# Fitting a nanobody to an SCP-2 sterol transfer family protein

A surface that mixes greasy side chains with charged ones poses two chemical problems at once. A binder has to cover the nonpolar atoms closely, and it has to leave the neighbouring charges either in water or paired with polar partners. The site here, on an SCP-2 sterol transfer family protein from Marinomonas spartinae, is such a surface, with methionines and a phenylalanine lying near aspartates and an arginine.

All structures are computed, and every shift in binding is a prediction that no measurement has confirmed.

Target sequence: MSEVKAVFDAMLGRFDADEADDMSAVFQFDMDEGEHYHLSIEDGKCALAEGEHDDPTVTLEMDLQTLKDVMSGELDGMAAFMQGKIRADGDVMLATKLTQIFPH

Starting nanobody (VHH) sequence: EVQLQASGGGLVQPGGSLRLSCAASGITLDGVILSWYRQAPGKQREVVATIFVDGYTNYQDSVEGRFTISRDMAKNTVYLQMNSLKPEDTAVYFCNALRYSGVLEDYWGQGTQVTVSS

Computed backbone of the complex, before any changes:
């Protein structure tokens, strides 16, 4: 299991179904290190898959250290977003909800 | 009071060009993420283009290469240059600003209609 996969597995375990109530979305993660994962949310459930989704709602680009720092709470996720450490393509407003849906 | 005033829409033939402007007041554009969204009748609002704080830009696939987002800090205005317009680009266009100072603030302009028809 890659270090990146382990971080996404931990992230999946933090999924907050109440914050994602009525959400239907696909978060595509394109890691700077070259790996791709997506988290699919529907009906209060979240599923992790490796690779590129055909039609993501939002695509996020970041390096692994940034993801780890945000998930540990060492870096404010919104600050990382505003500083350009997390880049978003697609539904930018959905990207702002990431740390609510996957709290540290 | 923050206001975003979008303008520059109109009727244009396929293949034509339009430039949308969004003038901001009550907020400076430095430190702000700026986007253009559009909404066609009966469809959900969708993001078209975003310019980030550091000047990096992203575009919806269907407009990439045809549309250009830019900003003028001196005029406190964000633009959307739309070239090679298609009937599918027909929509109301909205500008959006995101600011974060520990609290996320999002501001929306009133829409401007773009109609691409022969």

Numbering runs sequentially along each chain and follows no antibody scheme. In the starting model, Ile33 in the binder's CDR1 loop rests on the target's helical Phe81 and Met82. In CDR2, Thr50, Phe52, Tyr56 and Asn58 cover target Phe81, Val92 and the strand from Arg87 to Asp89, while Asp54 forms a salt bridge with Arg87. In CDR3, Tyr100 lies against target Asp76, Met78, Ala79 and Met82, Leu98 and Asp106 meet target Met93, and Leu104 meets target Thr96. Framework Val47 touches target Gly90.

Each candidate is made from, and compared with, the parent sequence, meaning the best design so far.

## Candidate 1: Asn58Ser

Asn58Ser, in CDR2, is expected to help. Both side chains lie against target Asp89, but with the shorter serine in place, binder Tyr56 gains a hydrogen bond to that aspartate. Binder Ile33 and Phe52 lose contact with target Phe81, and binder Tyr100 with target Ala79. A smaller polar residue may let CDR2 settle against the strand well enough to offset those losses. Ser58 joins the parent sequence.

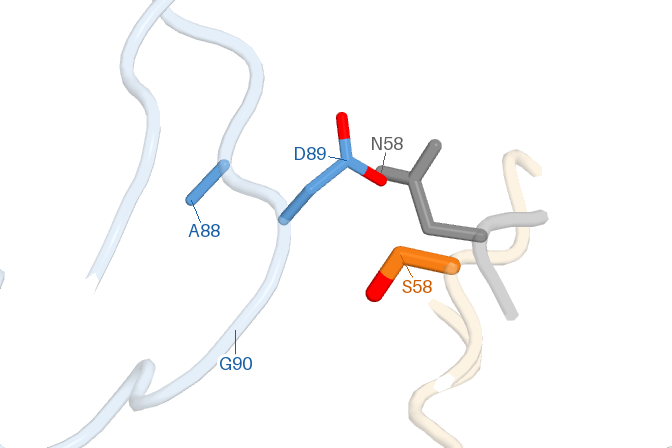
Asn58Ser beside target Ala88, Asp89 and Gly90, with the old side chain in gray, the new one in orange and target residues in blue. These views use one predicted model apiece and draw its polar contacts as dashes; the text counts only contacts that most of the models share.

## Candidate 2: Gly31Ser and Ile33Thr

With Gly31Ser and Ile33Thr in CDR1, predicted affinity is far lower. In the parent sequence, Gly31 only grazes target Met82, while Ile33 sits against it. The candidate has no reliably modelled bound position. Threonine would bring a hydroxyl to a greasy contact, and serine could restrict the loop's backbone, but the two effects cannot be separated. Neither change is kept.

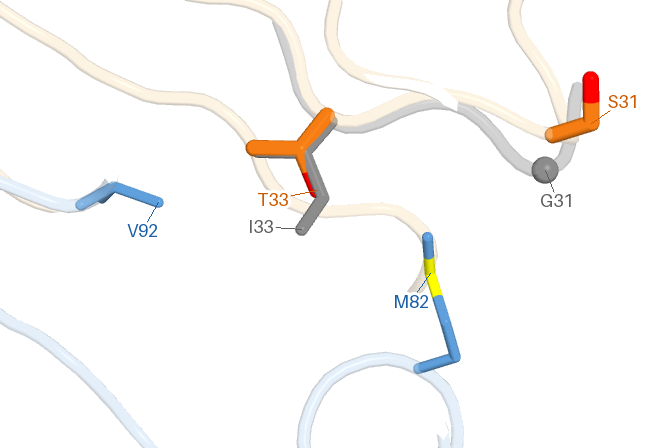
Ile33Thr and Gly31Ser, laid onto the parent's pose, near target Met82 and Val92.

## Candidate 3: Val53Leu and Tyr56Gly

The CDR2 pair Val53Leu and Tyr56Gly is expected to hurt badly. Val53 ordinarily touches target Met82, and Tyr56 lies along target Arg87 while hydrogen-bonding to Asp89. No convincing complex emerges for the candidate. Leucine stays hydrophobic but changes shape, whereas glycine removes a whole aromatic side chain, and either could contribute. The parent sequence stands.

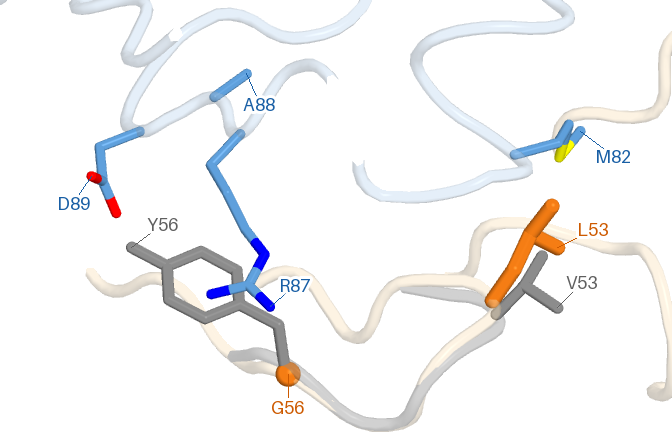
Tyr56Gly and Val53Leu, superposed on the parent's pose, with target Met82, Arg87, Ala88 and Asp89.

## Candidate 4: Val103Gly

Predicted affinity is much lower with Val103Gly, in CDR3. This valine has no steady contact with the target, yet without it the binder cannot be placed with confidence, so the contacts do not explain the result. Possibly the branched residue stiffens the loop that presents binder Tyr100 and Leu104, and glycine leaves it too mobile. Val103 stays.

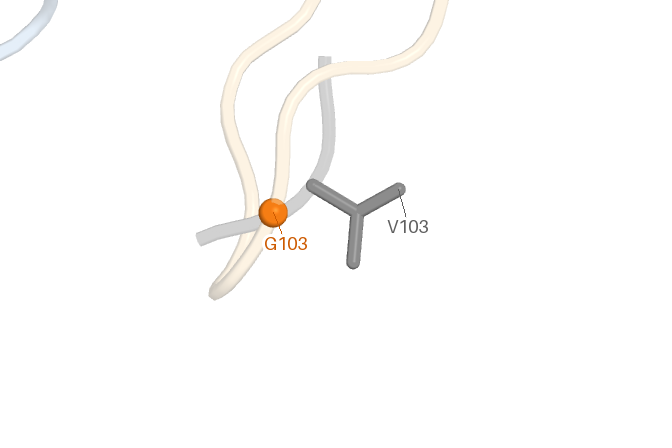
Val103Gly, with no target residue near enough to be drawn.

## Candidate 5: Tyr56Gln and Tyr100Gly

Tyr56Gln in CDR2 and Tyr100Gly in CDR3 together give far lower predicted affinity. They remove the ring beside target Arg87 and the ring that covers target Met78 and Met82 while hydrogen-bonding to Asp76. The candidate's placement is uncertain. Losing two broad contacts at once is a plausible cause, and the pair is dropped.

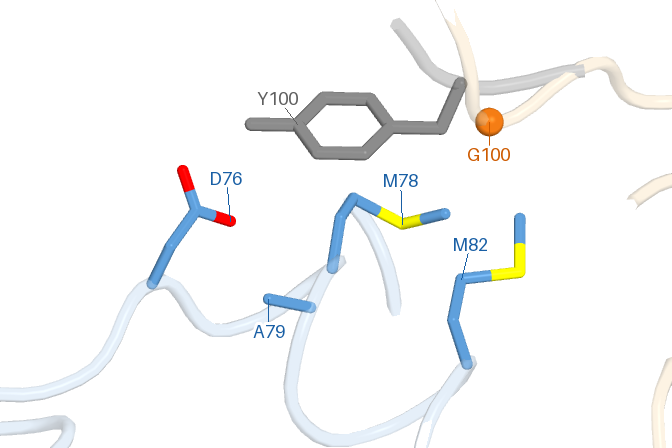
Tyr100Gly, laid onto the parent's pose, facing target Asp76, Met78, Ala79 and Met82.

## Candidate 6: Ser58Arg and Tyr100Arg

Introducing two arginines, Ser58Arg and Tyr100Arg, is expected to hurt severely. Ser58 neighbours target Asp89 and Tyr100 neighbours target Asp76, so salt bridges are conceivable, but no dependable binding geometry appears. An opposite charge nearby may not repay the cost of fitting a long, strongly hydrated side chain into the interface. Both changes are set aside.

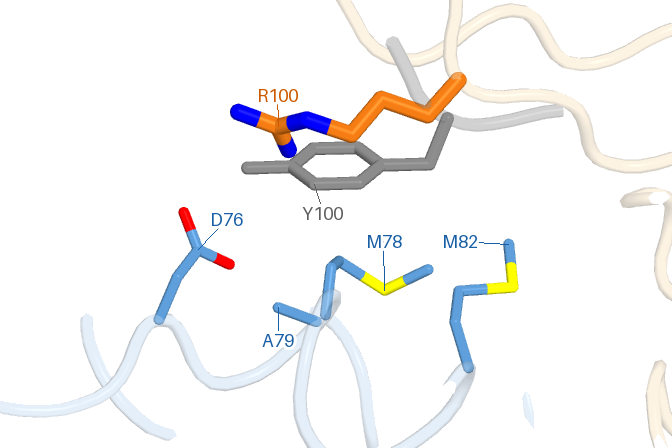
Tyr100Arg, overlaid on the parent's pose, with target Asp76, Met78, Ala79 and Met82.

## Candidate 7: Asp54Arg and Tyr100Gly

For Asp54Arg in CDR2 combined with Tyr100Gly, predicted affinity is far lower. The first change turns the salt-bridge partner of target Arg87 into a like charge, and the second strips the ring from target Met78 and Met82. With no trustworthy model of this complex, repulsion and lost packing both remain inferences. The parent sequence is unchanged.

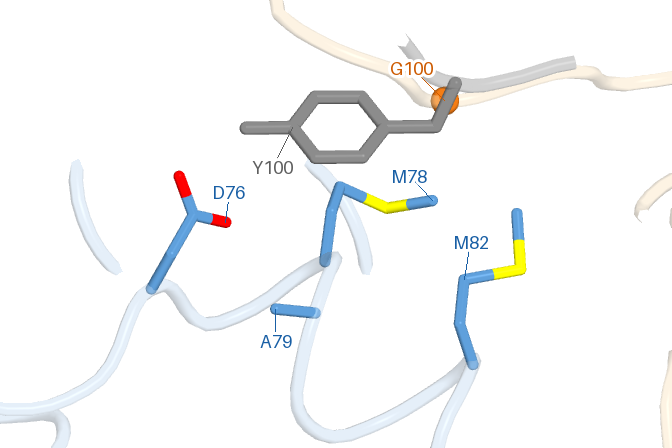
Tyr100Gly, placed on the parent's pose, opposite target Asp76, Met78, Ala79 and Met82.

## Candidate 8: Asp54Met and Ser58Tyr

Asp54Met and Ser58Tyr, both in CDR2, are expected to hurt greatly. Methionine cannot keep the charge pairing with target Arg87, and tyrosine puts a large ring where a small serine meets target Asp89. The binder finds no well-defined position. Crowding against the strand is one reasonable explanation, though neither change is tested alone, and neither is carried forward.

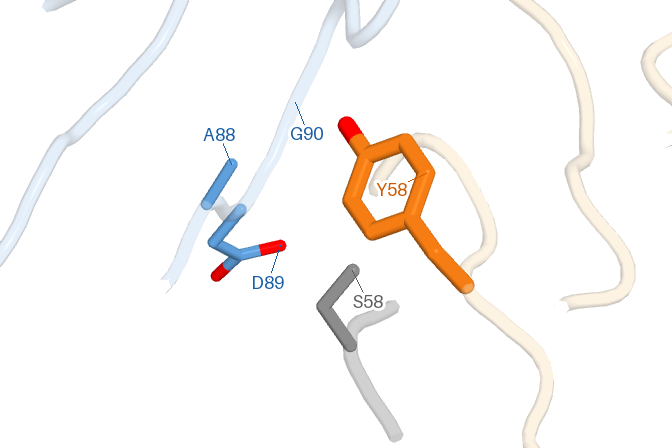
Ser58Tyr next to target Ala88, Asp89 and Gly90.

## Candidate 9: Tyr100Leu

Tyr100Leu on its own makes predicted affinity much lower. Tyrosine offers a flat face to target Met78 and Met82 and a hydrogen bond to target Asp76. Leucine is greasy enough for methionines, but it is shorter, branched and has no polar tip, and it yields no credible bound arrangement. Hydrophobicity alone appears insufficient here, so Tyr100 remains.

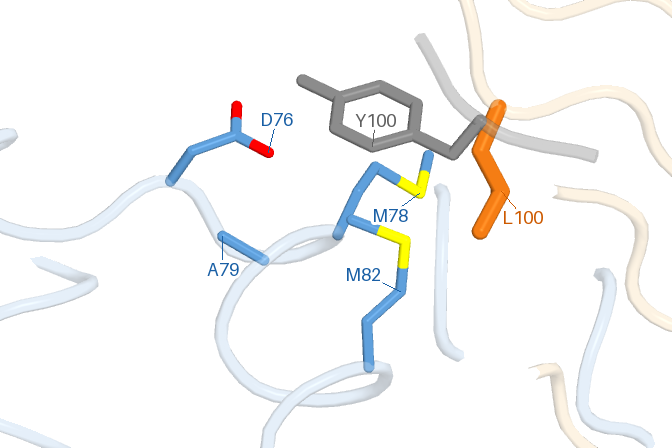
Tyr100Leu among target Asp76, Met78, Ala79 and Met82.

## Candidate 10: Tyr56Gln and Tyr100Phe

Pairing Tyr56Gln with Tyr100Phe is expected to hurt badly. Glutamine can still form hydrogen bonds but has no ring to lay along target Arg87. Phenylalanine keeps a ring for the target's methionines but has no hydroxyl for Asp76. Each preserves only part of tyrosine's chemistry, and the modelled complex is too uncertain to show which loss matters more. The pair is discarded.

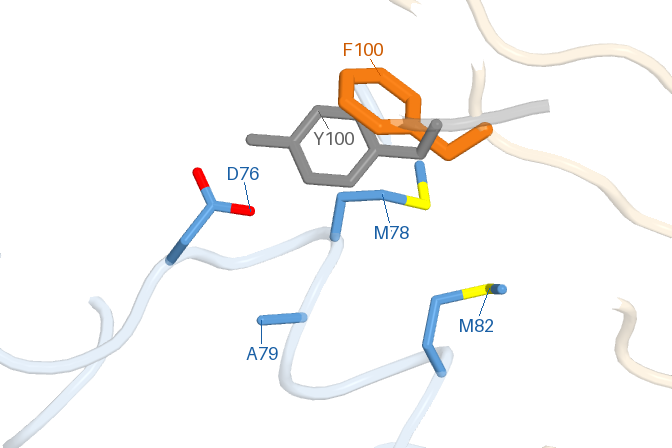
Tyr100Phe with target Asp76, Met78, Ala79 and Met82.

## Candidate 11: Tyr56Met and Ser58Gly

When Tyr56Met accompanies Ser58Gly, predicted affinity is far lower. Both original residues engage target Asp89, and Tyr56 also leans on Arg87. The replacements remove both hydroxyls from this edge of CDR2, and glycine may loosen the backbone too. No reliable placement is available to test that reading. The parent sequence keeps both residues.

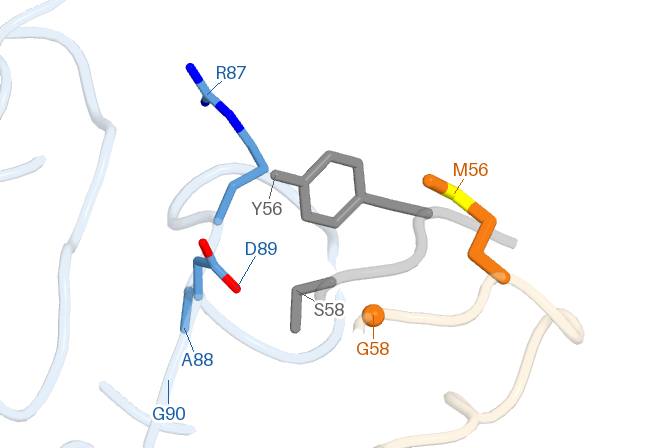
Tyr56Met and Ser58Gly along target Arg87, Ala88, Asp89 and Gly90.

## Candidate 12: Phe52Leu

The CDR2 change Phe52Leu is expected to hurt. Phenylalanine rests on target Ala88 and Val92, whereas leucine meets target Phe81 and Arg87, and binder Ile33 regains its contact with Phe81. The new contacts apparently do not make up for the old ones, perhaps because a broad ring covers the small alanine and valine better. Phe52 is retained.

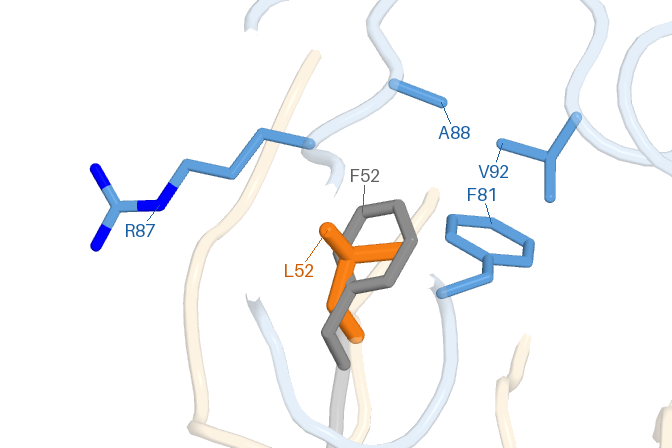
Phe52Leu amid target Phe81, Arg87, Ala88 and Val92.

## Candidate 13: Ser58Arg and Tyr100Phe

Predicted affinity is much lower for Ser58Arg with Tyr100Phe. A bulky cation replaces the small residue against target Asp89, and the hydroxyl facing target Asp76 disappears. The binder's position cannot be assigned confidently. Both changes have appeared with other partners and similar results, which casts suspicion on each without isolating either. Neither is adopted.

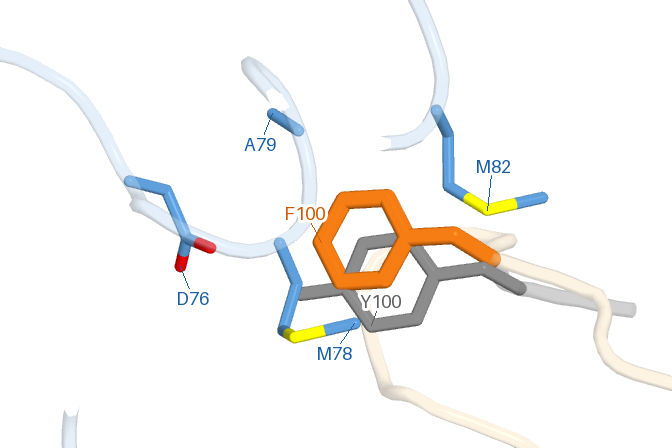
Tyr100Phe beside target Asp76, Met78, Ala79 and Met82.

## Candidate 14: Tyr56Gly

By itself, Tyr56Gly is expected to hurt severely. Glycine has no side chain to lie along target Arg87 or reach Asp89, and no convincing complex is modelled. This change alone is enough for a large loss like that of candidate 3, leaving the effect of Val53Leu unknown. Tyr56, which seems to anchor CDR2 on the strand, stays.

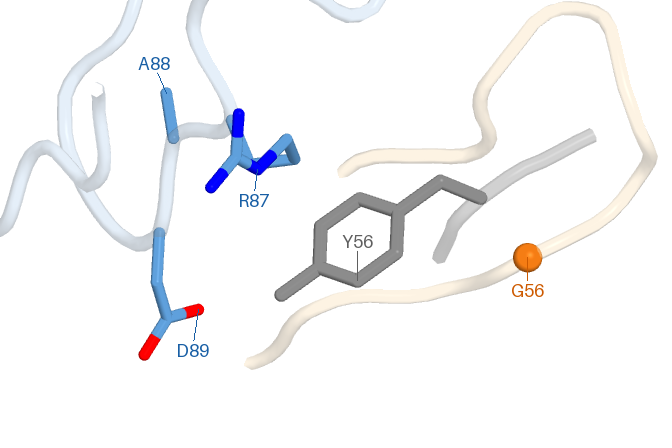
Tyr56Gly opposite target Arg87, Ala88 and Asp89.

## Candidate 15: Asp54Pro and Asp106Ile

With Asp54Pro in CDR2 and Asp106Ile in CDR3, predicted affinity is higher. Proline gives up the salt bridge to target Arg87 and only brushes target Met82, Gln83 and Gly84. Isoleucine lies against target Met93 as the aspartate did, but offers it a nonpolar partner. Binder Ile33 and Phe52 recover target Phe81, and binder Tyr100 recovers target Ala79. Meanwhile, binder Thr50 leaves target Val92, and binder Tyr56 loses its hydrogen bond to target Asp89.

The gain could come from the better match to methionine, from proline shaping CDR2, or from both. In this combination, at least, the salt bridge is dispensable. Both changes enter the parent sequence alongside Ser58.

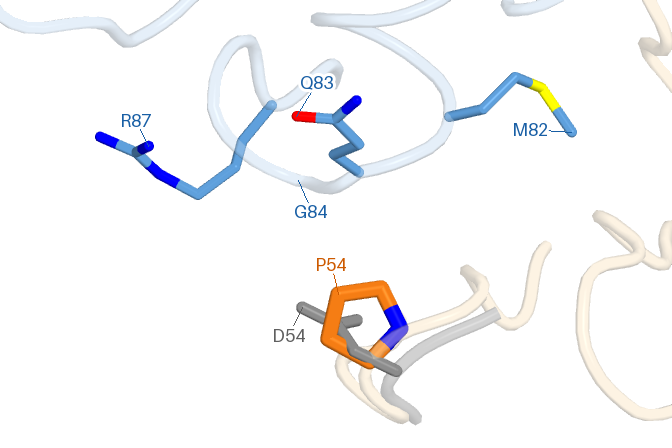
Asp54Pro near target Met82, Gln83, Gly84 and Arg87.

## Candidate 16: Phe52Leu

On the updated parent sequence, Phe52Leu is expected to hurt greatly. The ring sits against target Phe81, Ala88 and Val92, which leucine only skims. Binder Ile33, Tyr56 and Ser58 also lose their packing against target Met82, Arg87 and Asp89, respectively. New hydrogen bonds run from framework Tyr37 to target Asp91, which it also rests against, and from framework Gln44 to the backbone of target Asp22.

This pattern suggests that the whole binder shifts, which may be why the same change costs more than in candidate 12. Phe52 is kept.

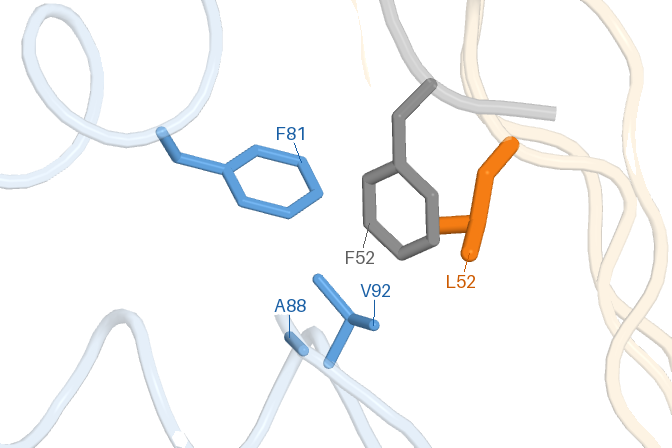
Phe52Leu with target Phe81, Ala88 and Val92.

## Candidate 17: Tyr100Arg

Tyr100Arg, now alone, gives far lower predicted affinity. The parent's tyrosine covers target Met78, Ala79 and Met82 and hydrogen-bonds to Asp76. Arginine could in principle pair with that aspartate, but its charge probably suits the nonpolar surroundings poorly, and no dependable bound position emerges. Like leucine, it lacks the combination of aromatic ring and hydroxyl. The change is dropped.

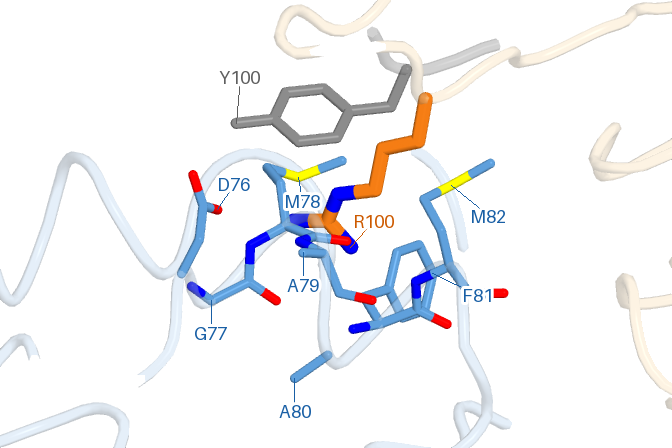
Tyr100Arg, laid onto the parent's pose, against the target stretch from Asp76 to Met82.

## Candidate 18: Phe52Glu and Tyr100Phe

Together, Phe52Glu and Tyr100Phe are expected to hurt badly. Glutamate would put a charge against the target's nonpolar Phe81, Ala88 and Val92, while phenylalanine would forfeit the hydrogen bond to target Asp76. The complex is not modelled with confidence. Burying a carboxylate is a likely cost, although its share cannot be separated. The parent sequence stands.

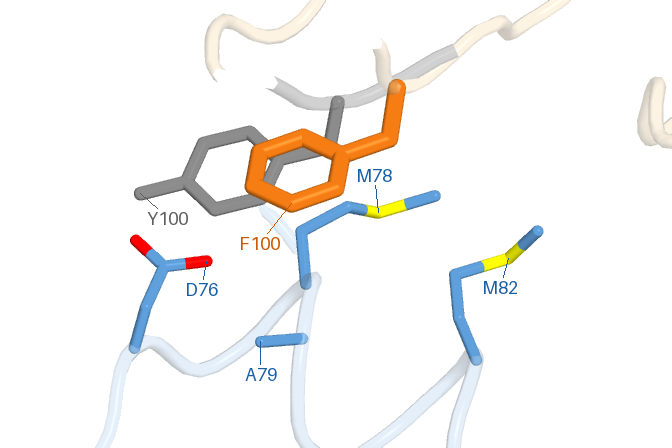
Tyr100Phe facing target Asp76, Met78, Ala79 and Met82.

## Candidate 19: Arg99Tyr and Ser101Asn

Predicted affinity is higher with Arg99Tyr and Ser101Asn in CDR3. Neither position makes a steady target contact before or after, so direct contacts do not explain the gain. The two flank binder Tyr100 and may influence how the loop presents its ring, but that is conjecture, and neither can be credited alone. Both changes are kept.

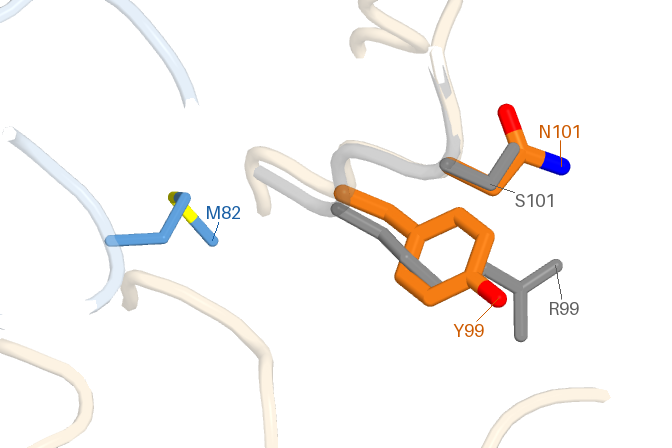
Arg99Tyr and Ser101Asn, with target Met82.

## The resulting design

Candidate 19 is the best overall, carrying Asn58Ser, Asp54Pro, Asp106Ile, Arg99Tyr and Ser101Asn. Its predicted affinity is far higher than that of the starting nanobody, and its interface is modelled with moderate confidence. In this model, binder Tyr56 rests on target Arg87 and hydrogen-bonds to the backbone of Ala88. Binder Ser58 hydrogen-bonds to target Asp89 and the backbone of Gly90.

Final sequence: EVQLQASGGGLVQPGGSLRLSCAASGITLDGVILSWYRQAPGKQREVVATIFVPGYTSYQDSVEGRFTISRDMAKNTVYLQMNSLKPEDTAVYFCNALYYNGVLEIYWGQGTQVTVSS

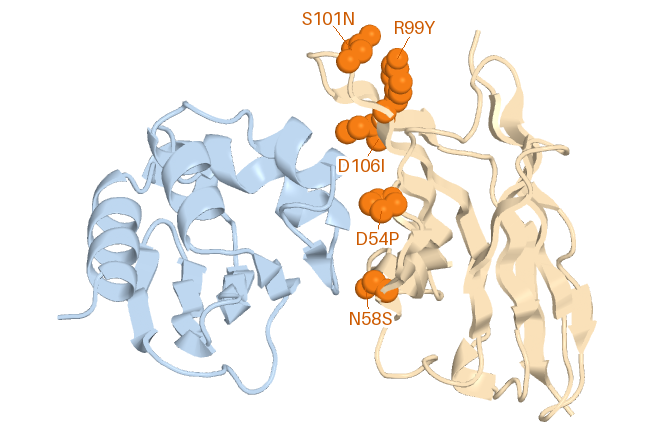
The whole final complex, with the target in pale blue, the binder in pale orange and side chains that differ from the start as orange spheres.

## What this target wants from a binder

The predictions favor three aromatic anchors on the binder, each supported by single changes. Tyr100 supplies a ring for target Met78, Ala79 and Met82 and a hydroxyl for Asp76, although the hydroxyl's value is never tested alone. Phe52 covers the nonpolar patch of target Phe81, Ala88 and Val92. Tyr56 lies along target Arg87 and can hydrogen-bond to the adjoining strand residues.

Around these anchors, the predictions favor a small polar residue, serine, at binder position 58. The best design also has aliphatic Ile33 against target Phe81 and Met82, Leu98 and Ile106 against target Met93, and Leu104 against target Thr96. Binder Pro54 with Ile106, and Tyr99 with Asn101, are supported only as pairs.

The predictions argue against replacing the anchors with smaller or charged side chains, even when an opposite charge lies nearby. Bulky residues at binder position 58 and a polar one at 33 also look unfavorable, though that evidence comes only from paired changes. Glycine at binder position 103 is disfavored on its own, so a loop residue with no steady target contact can still matter to predicted binding.